The nanobody covered a surface of β-strands and neighbouring loops, where hydrophobic side chains lay beside polar ones. This surface belonged to a Bacteroidota protein containing the N-terminal domain of the ATP synthase F1 delta/epsilon subunit. All structures and binding outcomes described here came from computation, not from experiment.

Target sequence: MKVNIISPEKLVYEGEVTLLQLPGIDGLFQILNNHAAIISVLAKGKIRLVTKDEELFIPINSGVIECSNNIIQILIQ

Starting nanobody: QVQLVESGGGSVQAGGSLRLSCAASGYTESILAYAWFRQAPGKGDERVAVILTSVSFTNYADSVKGRFTISQDNAKNTVYLQMNSLKPEDTALYYCASASPYGSGPGGQNWGQGTQVTVSS

Predicted complex (target, then binder):
């Protein structure tokens, strides 16, 4: 699945991931391939990205995720 | 406690234009984002466009870039989808969604019921 993570000032991440874990307002949740369409609020915490080769963590204060058709857009602050 | 109602759907010939509206009610000051999705017969949902309420950010599916424009009027709590140069493959049920900390759905999401757009050749 393709992930774009942006802030108001810059592109923070762009790449392919196999797992995306997010700090939601209801707790941590995961996005895997073929996840249904969503638009959700993110809370303070860390975004965990698992790629083919590595695992990355991106700290955030808040954000919004939208997902469909294995394309994921995340705006963070 | 966020409710969304779409309007502006209909039938149009290829090359035509339509403007969809999504009126939000309830606790709308908490809404952080709006998006338009569409579902064509026999296909999954496609995110068409997204707009953030507090910063200048929009994003579009590649299939609609240059033809569709999302905009908002915060005074009216309404988001719009201007659809130009319509094609038969744009035929779908179009529905809007919102993200809010006070939304009633999972992760604060709310969904409208949809408005049908039919584009004939």
């Amino acid at each position: 699945m393709k992930v774009n993570i942006i802030s108001p000032e810059k592109l923070v991440y762009e790449g392919e991931v196999t797992l995306l874990q997010l700090p939601g307002i209801d707790g941590l949740f995961q996005i895997l391939n073929n996840h249904a369409a969503i638009i959700s609020v993110l809370a303070k915490g860390k975004i965990r990205l698992v790629t083919k080769d590595e695992e990355l963590f991106i700290p955030i204060n808040s954000g919004v995720i939208e997902c469909s058709n294995n394309i994921i857009q995340i705006l963070i602050q | 406690q966020v409710q969304l109602v779409e309007s502006g759907g209909g039938s149009v010939q290829a090359g035509g234009s339509l403007r969809l509206s999504c009126a939000a009610s309830g606790y709308t000051e908490s809404i952080l984002a709006y998006a338009w999705f569409r579902q064509a017969p026999g296909k999954g949902d496609e995110r068409v466009a997204v707009i953030l309420t507090s910063v200048s950010f929009t994003n579009y599916a590649d299939s609609v870039k240059g033809r569709f424009t999302i905009s908002q009027d915060n005074a009216k709590n309404t988001v719009y989808l201007q659809m130009n140069s319509l094609k038969p493959e744009d035929t779908a049920l179009y529905y809007c969604a919102s993200a809010s900390p006070y939304g009633s759905g999972p992760g604060g999401q709310n969904w409208g019921q949809g408005t049908q757009v039919t584009v004939s050749s």

Residues were numbered sequentially along each chain, without an antibody numbering scheme, and every replacement was made in the binder. At the start, CDR1 and CDR3 lay against the target's Ile39, Ser40, Val41 and Val64, while CDR2 covered its Ile6, Glu66 and Leu75. Framework Arg47 formed a salt bridge with that glutamate. This design was the current lead until a trial bettered it.

## Trial 1: positions 35 and 98

With asparagine in place of both Ala35 (CDR1) and Ser98 (CDR3), computed binding went down sharply. Both original residues had only grazed the target's Ile39, and the variant had no reliable pose. Larger polar groups may have been hard to accommodate beside this hydrophobic side chain.

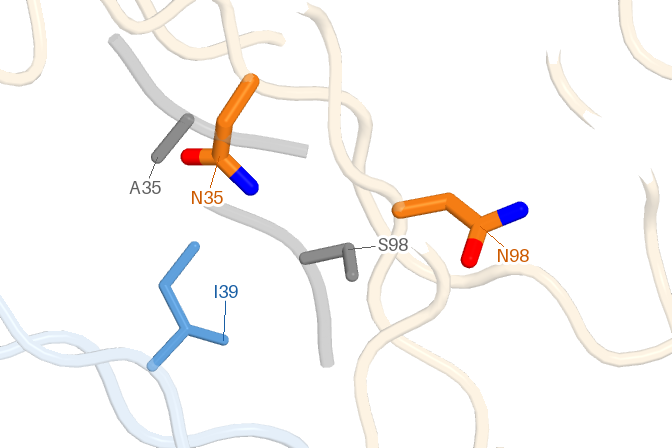
Asparagine in place of Ala35 and Ser98 near Ile39, with old side chains gray, new ones orange and target residues blue. Here and below, any dashes link polar atoms that lie close in one sampled model; a bond that most other predictions lack is treated as absent in the text.

## Trial 2: positions 52 and 107

Isoleucine in place of both Leu52 (CDR2) and Gly107 (CDR3) had a negative predicted effect. Leu52 had rested on the target's Leu75, and Gly107 had formed a backbone-to-backbone hydrogen bond with its Val41. No dependable pose emerged, so neither replacement could be singled out.

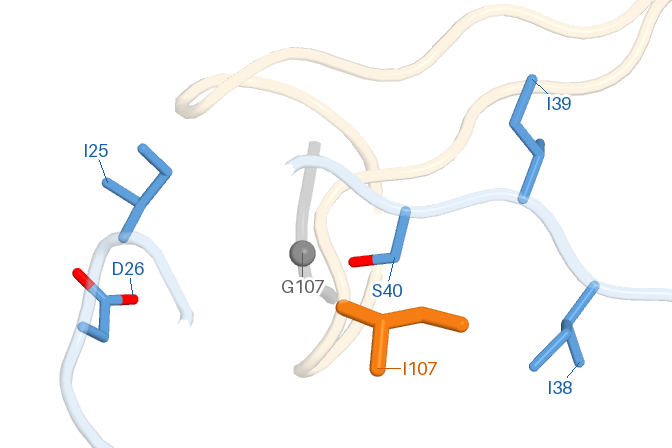
Isoleucine in place of Gly107, with the target's Ile25, Asp26, Ile39 and Ser40.

## Trial 3: positions 35 and 107

A variant with isoleucine in place of Ala35 and leucine in place of Gly107 came out behind in the prediction. Its placement was uncertain, leaving open whether added bulk had crowded the target's Ile39 or disturbed the backbone bond to its Val41.

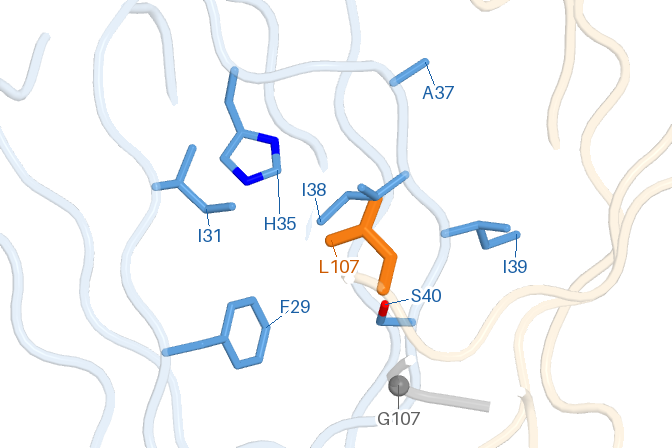
Leucine in place of Gly107, laid onto the earlier pose near the target's Phe29, Ile38 and Ser40.

## Trial 4: positions 52 and 106

Methionine in place of Leu52 and alanine in place of Pro106 (CDR3) left computed binding essentially unchanged. The flexible methionine reached the target's Val64 as well as Leu75, while position 106 remained peripheral. The extra contact brought no net gain, and neither replacement was kept.

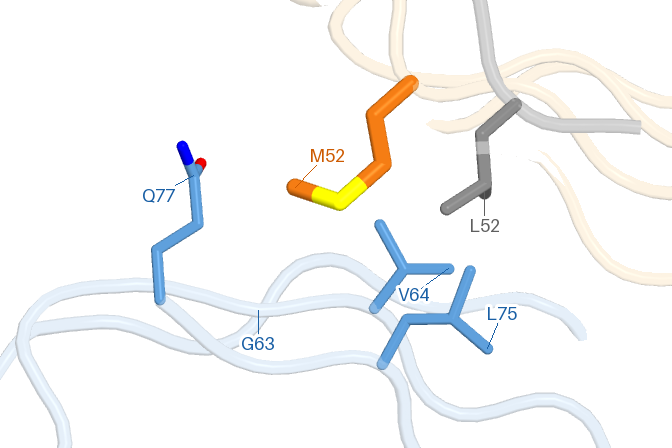
Methionine in place of Leu52, with the target's Val64 and Leu75.

## Trial 5: positions 32 and 34

The CDR1 replacements, phenylalanine in place of both Leu32 and Tyr34, made the modelled interface deteriorate. Leu32 had lain against the target's Val41, and Tyr34 had brushed its Ile39. Without a trustworthy pose, the added ring and the lost hydroxyl remained equally possible causes.

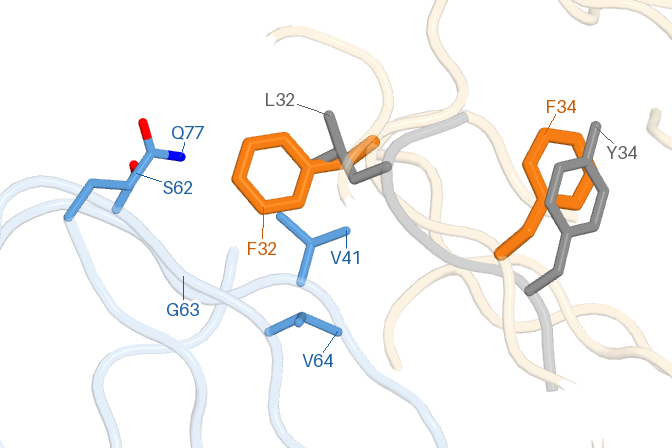
Phenylalanine in place of Leu32 and Tyr34, near the target's Val41 and Val64.

## Trial 6: positions 52 and 107

With phenylalanine in place of Leu52 and arginine in place of Gly107, computed binding went up greatly. Where leucine had met only the target's Leu75, the broad ring also covered Ile6, Val64, Gln73 and Ile74, a largely nonpolar patch. Arg107 kept the backbone bond to the target's Val41, added another to Asp26, hydrogen-bonded to Ser40 and lay against Phe29. Either replacement could have contributed, and both passed into the current lead.

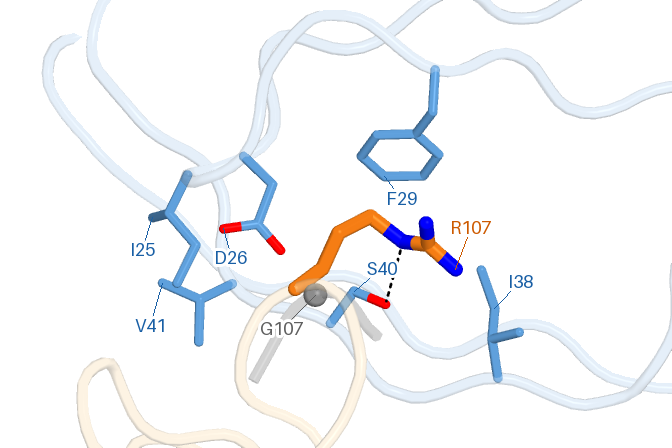
Arginine in place of Gly107, with the target's Asp26, Phe29, Ser40 and Val41.

## Trial 7: positions 55 and 107

The predicted effect of isoleucine in place of Val55 (CDR2) and serine in place of Arg107 was negative. Position 55 still touched the target's Pro8 and Leu75. Serine preserved both backbone bonds but lost the contact with the target's Phe29 and the hydrogen bond to Ser40, suggesting that arginine's side chain had mattered.

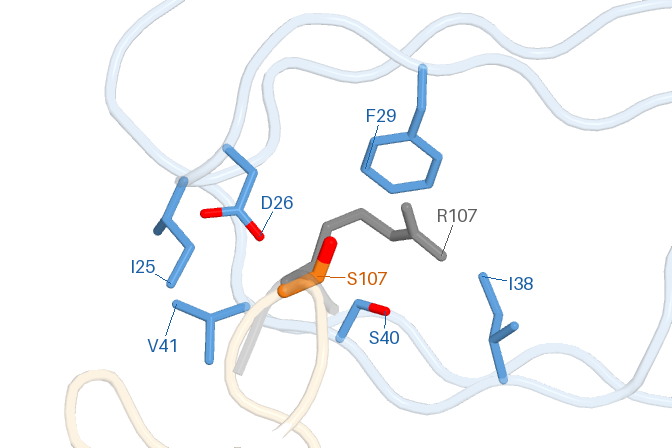
Serine in place of Arg107, with the target's Asp26, Phe29, Ser40 and Val41.

## Trial 8: positions 99 and 100

Isoleucine in place of Ala99 and tryptophan in place of Ser100, both in CDR3, came out far behind in the prediction. The small originals had sat against the target's Ile39 and Ser40 and at the edge of Val41, respectively. No convincing pose was found, perhaps because there was too little room.

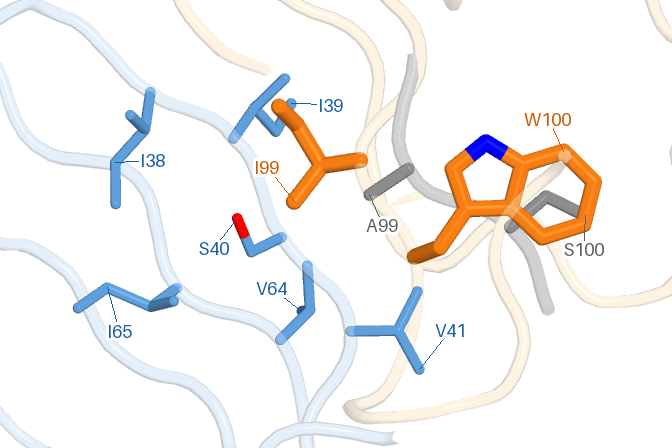
Isoleucine in place of Ala99 and tryptophan in place of Ser100, laid onto the earlier pose near the target's Ile39, Ser40 and Val41.

## Trial 9: positions 101 and 108

Given asparagine in place of Pro101 and aspartate in place of Gly108, the modelled interface deteriorated severely. Proline's packing on the target's Val41 disappeared, and Arg107 lost hold of the target's Asp26 and Phe29. New hydrogen bonds elsewhere did not compensate. Proline's rigidity or glycine's backbone freedom may have been shaping CDR3.

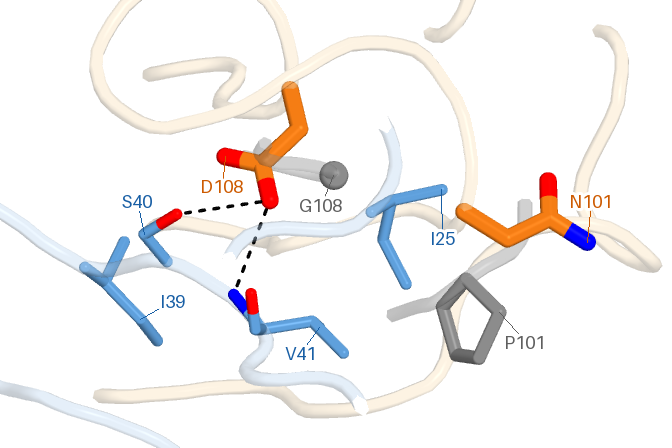
Asparagine in place of Pro101 and aspartate in place of Gly108, near the target's Ile25, Ser40 and Val41.

## Trial 10: positions 59 and 109

Aspartate in place of Asn59 (CDR2) and glycine in place of Gln109 (CDR3) sent computed binding down. Each traded packing for a hydrogen bond, to the target's Gln73 and the backbone of its Ile39, respectively. Meanwhile, Arg107 lost its bonds to the target's Asp26 and Ser40 and its contact with Phe29, which may have outweighed those gains.

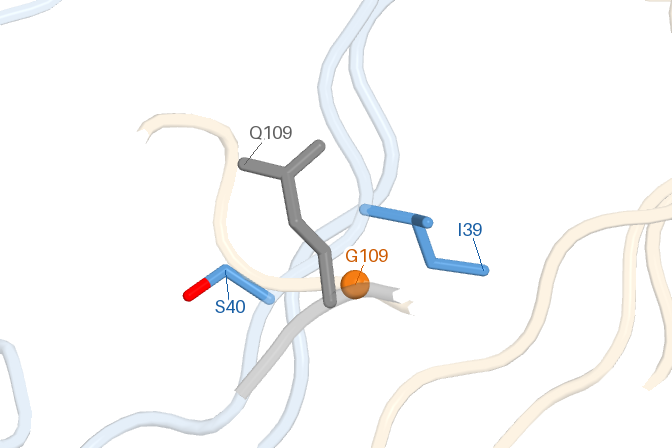
Glycine in place of Gln109, with the target's Ile39 and Ser40.

## Trial 11: positions 52 and 97

Threonine in place of Phe52, with methionine in place of Ala97, had a strongly negative predicted effect. Met97 reached further onto the target's Ile39, but threonine retained only Leu75 from the patch beneath the ring, and the binder shifted. Lost hydrophobic coverage was a plausible cause.

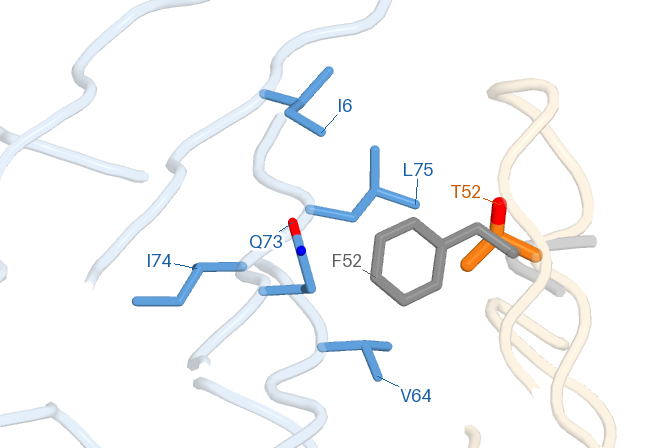
Threonine in place of Phe52, with the target's Ile6, Val64, Gln73 and Leu75.

## Trial 12: positions 99 and 109

With valine in place of Ala99 and phenylalanine in place of Gln109, the design fell far behind in the prediction. The pose shifted, and position 99 moved from the target's Ile39 and Ser40 to Val41 and Val64, while Phe109 covered the former pair. As in trial 8, a branched residue at 99 may have fitted poorly, although neither trial tested it alone.

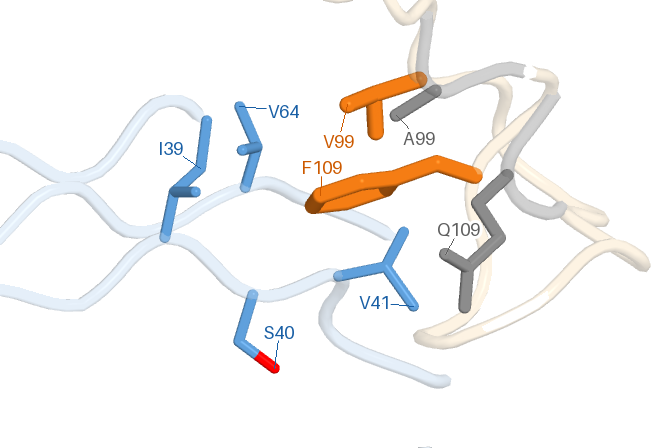
Valine in place of Ala99 and phenylalanine in place of Gln109, with the old binder laid onto the new pose near the target's Ile39, Ser40, Val41 and Val64.

## Trial 13: positions 57 and 109

Tyrosine in place of Phe57 (CDR2) and leucine in place of Gln109 improved the modelled interface. The ring left the target's Ile6, stayed on Gln73 and gained a hydrogen bond to Glu66, whose carboxylate suited a hydroxyl donor. Leu109 offered a nonpolar partner to the target's Ile39. The pose also shifted, bringing the binder's Phe37 onto Ile39 and its Leu32 away from Val41. Both replacements joined the current lead.

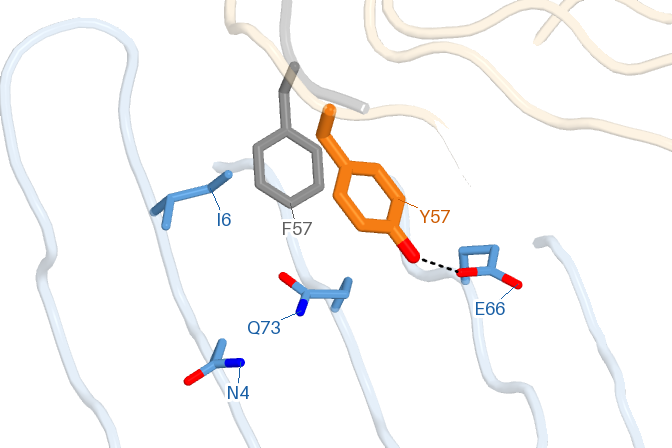
Tyrosine in place of Phe57, with the target's Ile6, Glu66 and Gln73.

## Trial 14: positions 57 and 108

Computed binding went down with phenylalanine in place of Tyr57 and leucine in place of Gly108. Leu108 added packing on the target's Ile25 and Val41, but binder positions 57 and 59 both lost hydrogen bonds to its Glu66. This was consistent with a useful tyrosine hydroxyl, though losing the glycine could also have been costly.

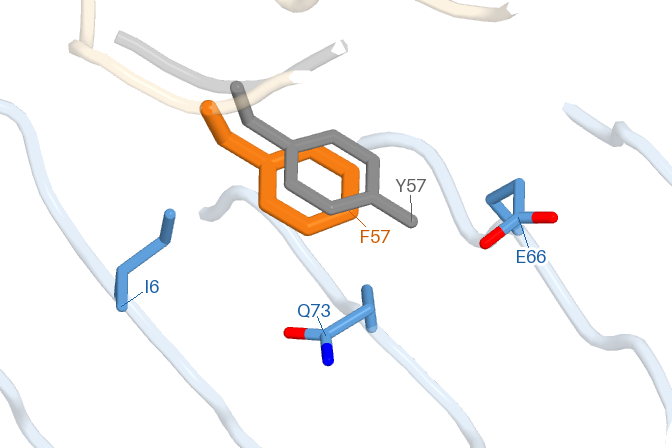
Phenylalanine in place of Tyr57, with the target's Ile6, Glu66 and Gln73.

## Trial 15: positions 56 and 59

Glycine in place of both Ser56 and Asn59, in CDR2, made no appreciable difference to the prediction. Position 56 had no lasting target contact either way. Asn59's hydrogen bond to the target's Glu66 vanished, while framework Asp62 gained one to the target's Asn69, possibly offsetting the loss. The current lead stayed as it was.

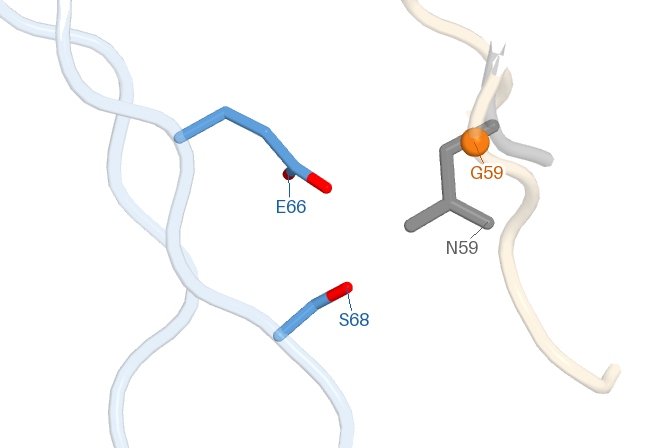
Glycine in place of Asn59, with the target's Glu66 and Ser68.

## Trial 16: positions 57 and 100

The predicted effect was negative for tryptophan in place of Tyr57 and glycine in place of Ser100. Tryptophan lay against the target's Glu66 but hydrogen-bonded to Gln73 instead, and position 100 remained marginal. The binder's Leu32 and Phe52 lost contact with the target's Val64 and Ile6, respectively, so the larger ring may have unsettled the fit.

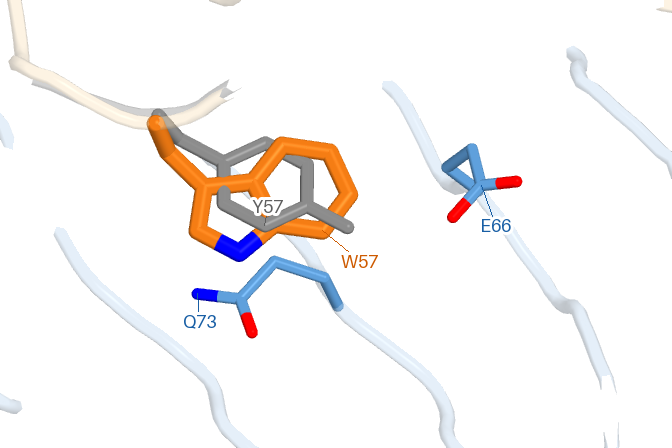
Tryptophan in place of Tyr57, with the target's Glu66 and Gln73.

## Trial 17: positions 32 and 52

Phenylalanine in place of Leu32 and leucine in place of Phe52 caused a large deterioration in the modelled interface. Phe32 kept its predecessor's contacts and added the target's Ser62. Leu52, however, merely skimmed the target's Val64, Gln73 and Leu75, and the binder's Val55 also lost Leu75. The ring at 52 again appeared important.

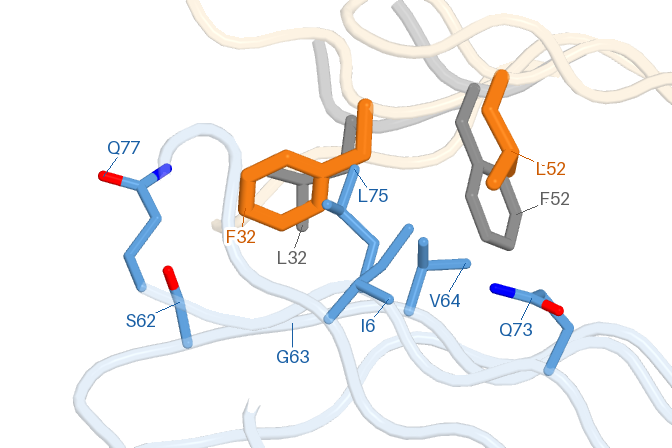
Phenylalanine in place of Leu32 and leucine in place of Phe52, near the target's Val64, Gln73 and Leu75.

## Trial 18: positions 54 and 59

With lysine in place of Ser54 (CDR2) and glycine in place of Asn59, the design came out ahead in the prediction. Serine had touched the target's Pro8, whereas lysine lay on Leu75, presumably through its hydrocarbon stem. Gly59 gave up the bond to the target's Glu66, while Arg107 gained bonds to its Asp26 and Ile39. Since Gly59 had been part of a neutral pair in trial 15, lysine was the likelier contributor. Both were carried into the current lead.

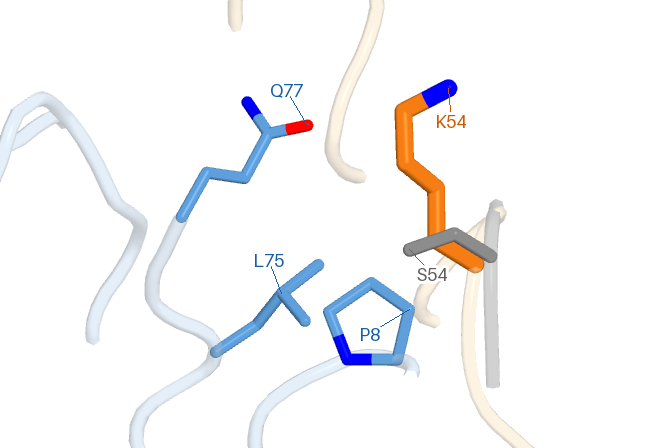
Lysine in place of Ser54, with the target's Pro8, Leu75 and Gln77.

## Trial 19: positions 57 and 107

Isoleucine in place of Tyr57 and lysine in place of Arg107 drove computed binding down steeply. Isoleucine touched the target's Ile6 but abandoned Glu66 and Gln73. Lysine kept the positive charge and both bonds made by the binder's backbone, yet lost the hydrogen bond to the backbone of the target's Ile39. Either loss could have been responsible.

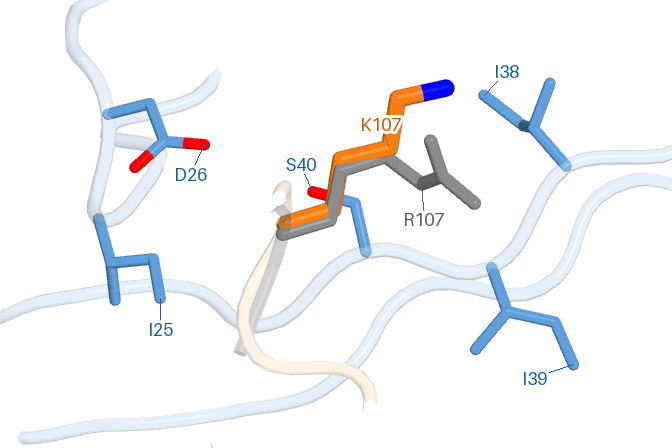
Lysine in place of Arg107, with the target's Asp26, Ile39 and Ser40.

## The resulting design

The best design was that of trial 18, carrying Phe52, Lys54, Tyr57, Gly59, Arg107 and Leu109. It came out far ahead of the start in the prediction, with a confidently modelled interface.

Final nanobody: QVQLVESGGGSVQAGGSLRLSCAASGYTESILAYAWFRQAPGKGDERVAVIFTKVSYTGYADSVKGRFTISQDNAKNTVYLQMNSLKPEDTALYYCASASPYGSGPRGLNWGQGTQVTVSS

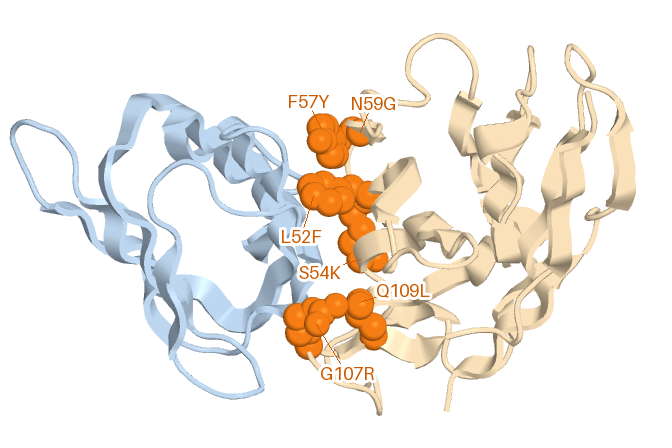
The final complex, with the target pale blue, the binder pale orange and side chains that differ from the start as orange spheres.

Because replacements came in pairs, individual preferences remained inferences. The predictions favored broad nonpolar cover of the target's Val64 and Leu75, centred on an aromatic ring at binder position 52 and supported by Leu32, Lys54 and Val55. The target's Glu66 was best served by the salt bridge from Arg47 and a tyrosine hydroxyl at 57, and its Ile39 by the hydrophobic Phe37 and Val50. At 107 they favored arginine, which rested on the target's Ser40 and hydrogen-bonded to Asp26, Ile39 and Val41.

The predictions disfavored variants that shrank the ring at 52, replaced Tyr57 or Arg107, put phenylalanine at 32, enlarged Ala35 or Ala99, or gave up Pro101 or Gly108. Added contacts were generally of little predicted value when the established ones were lost.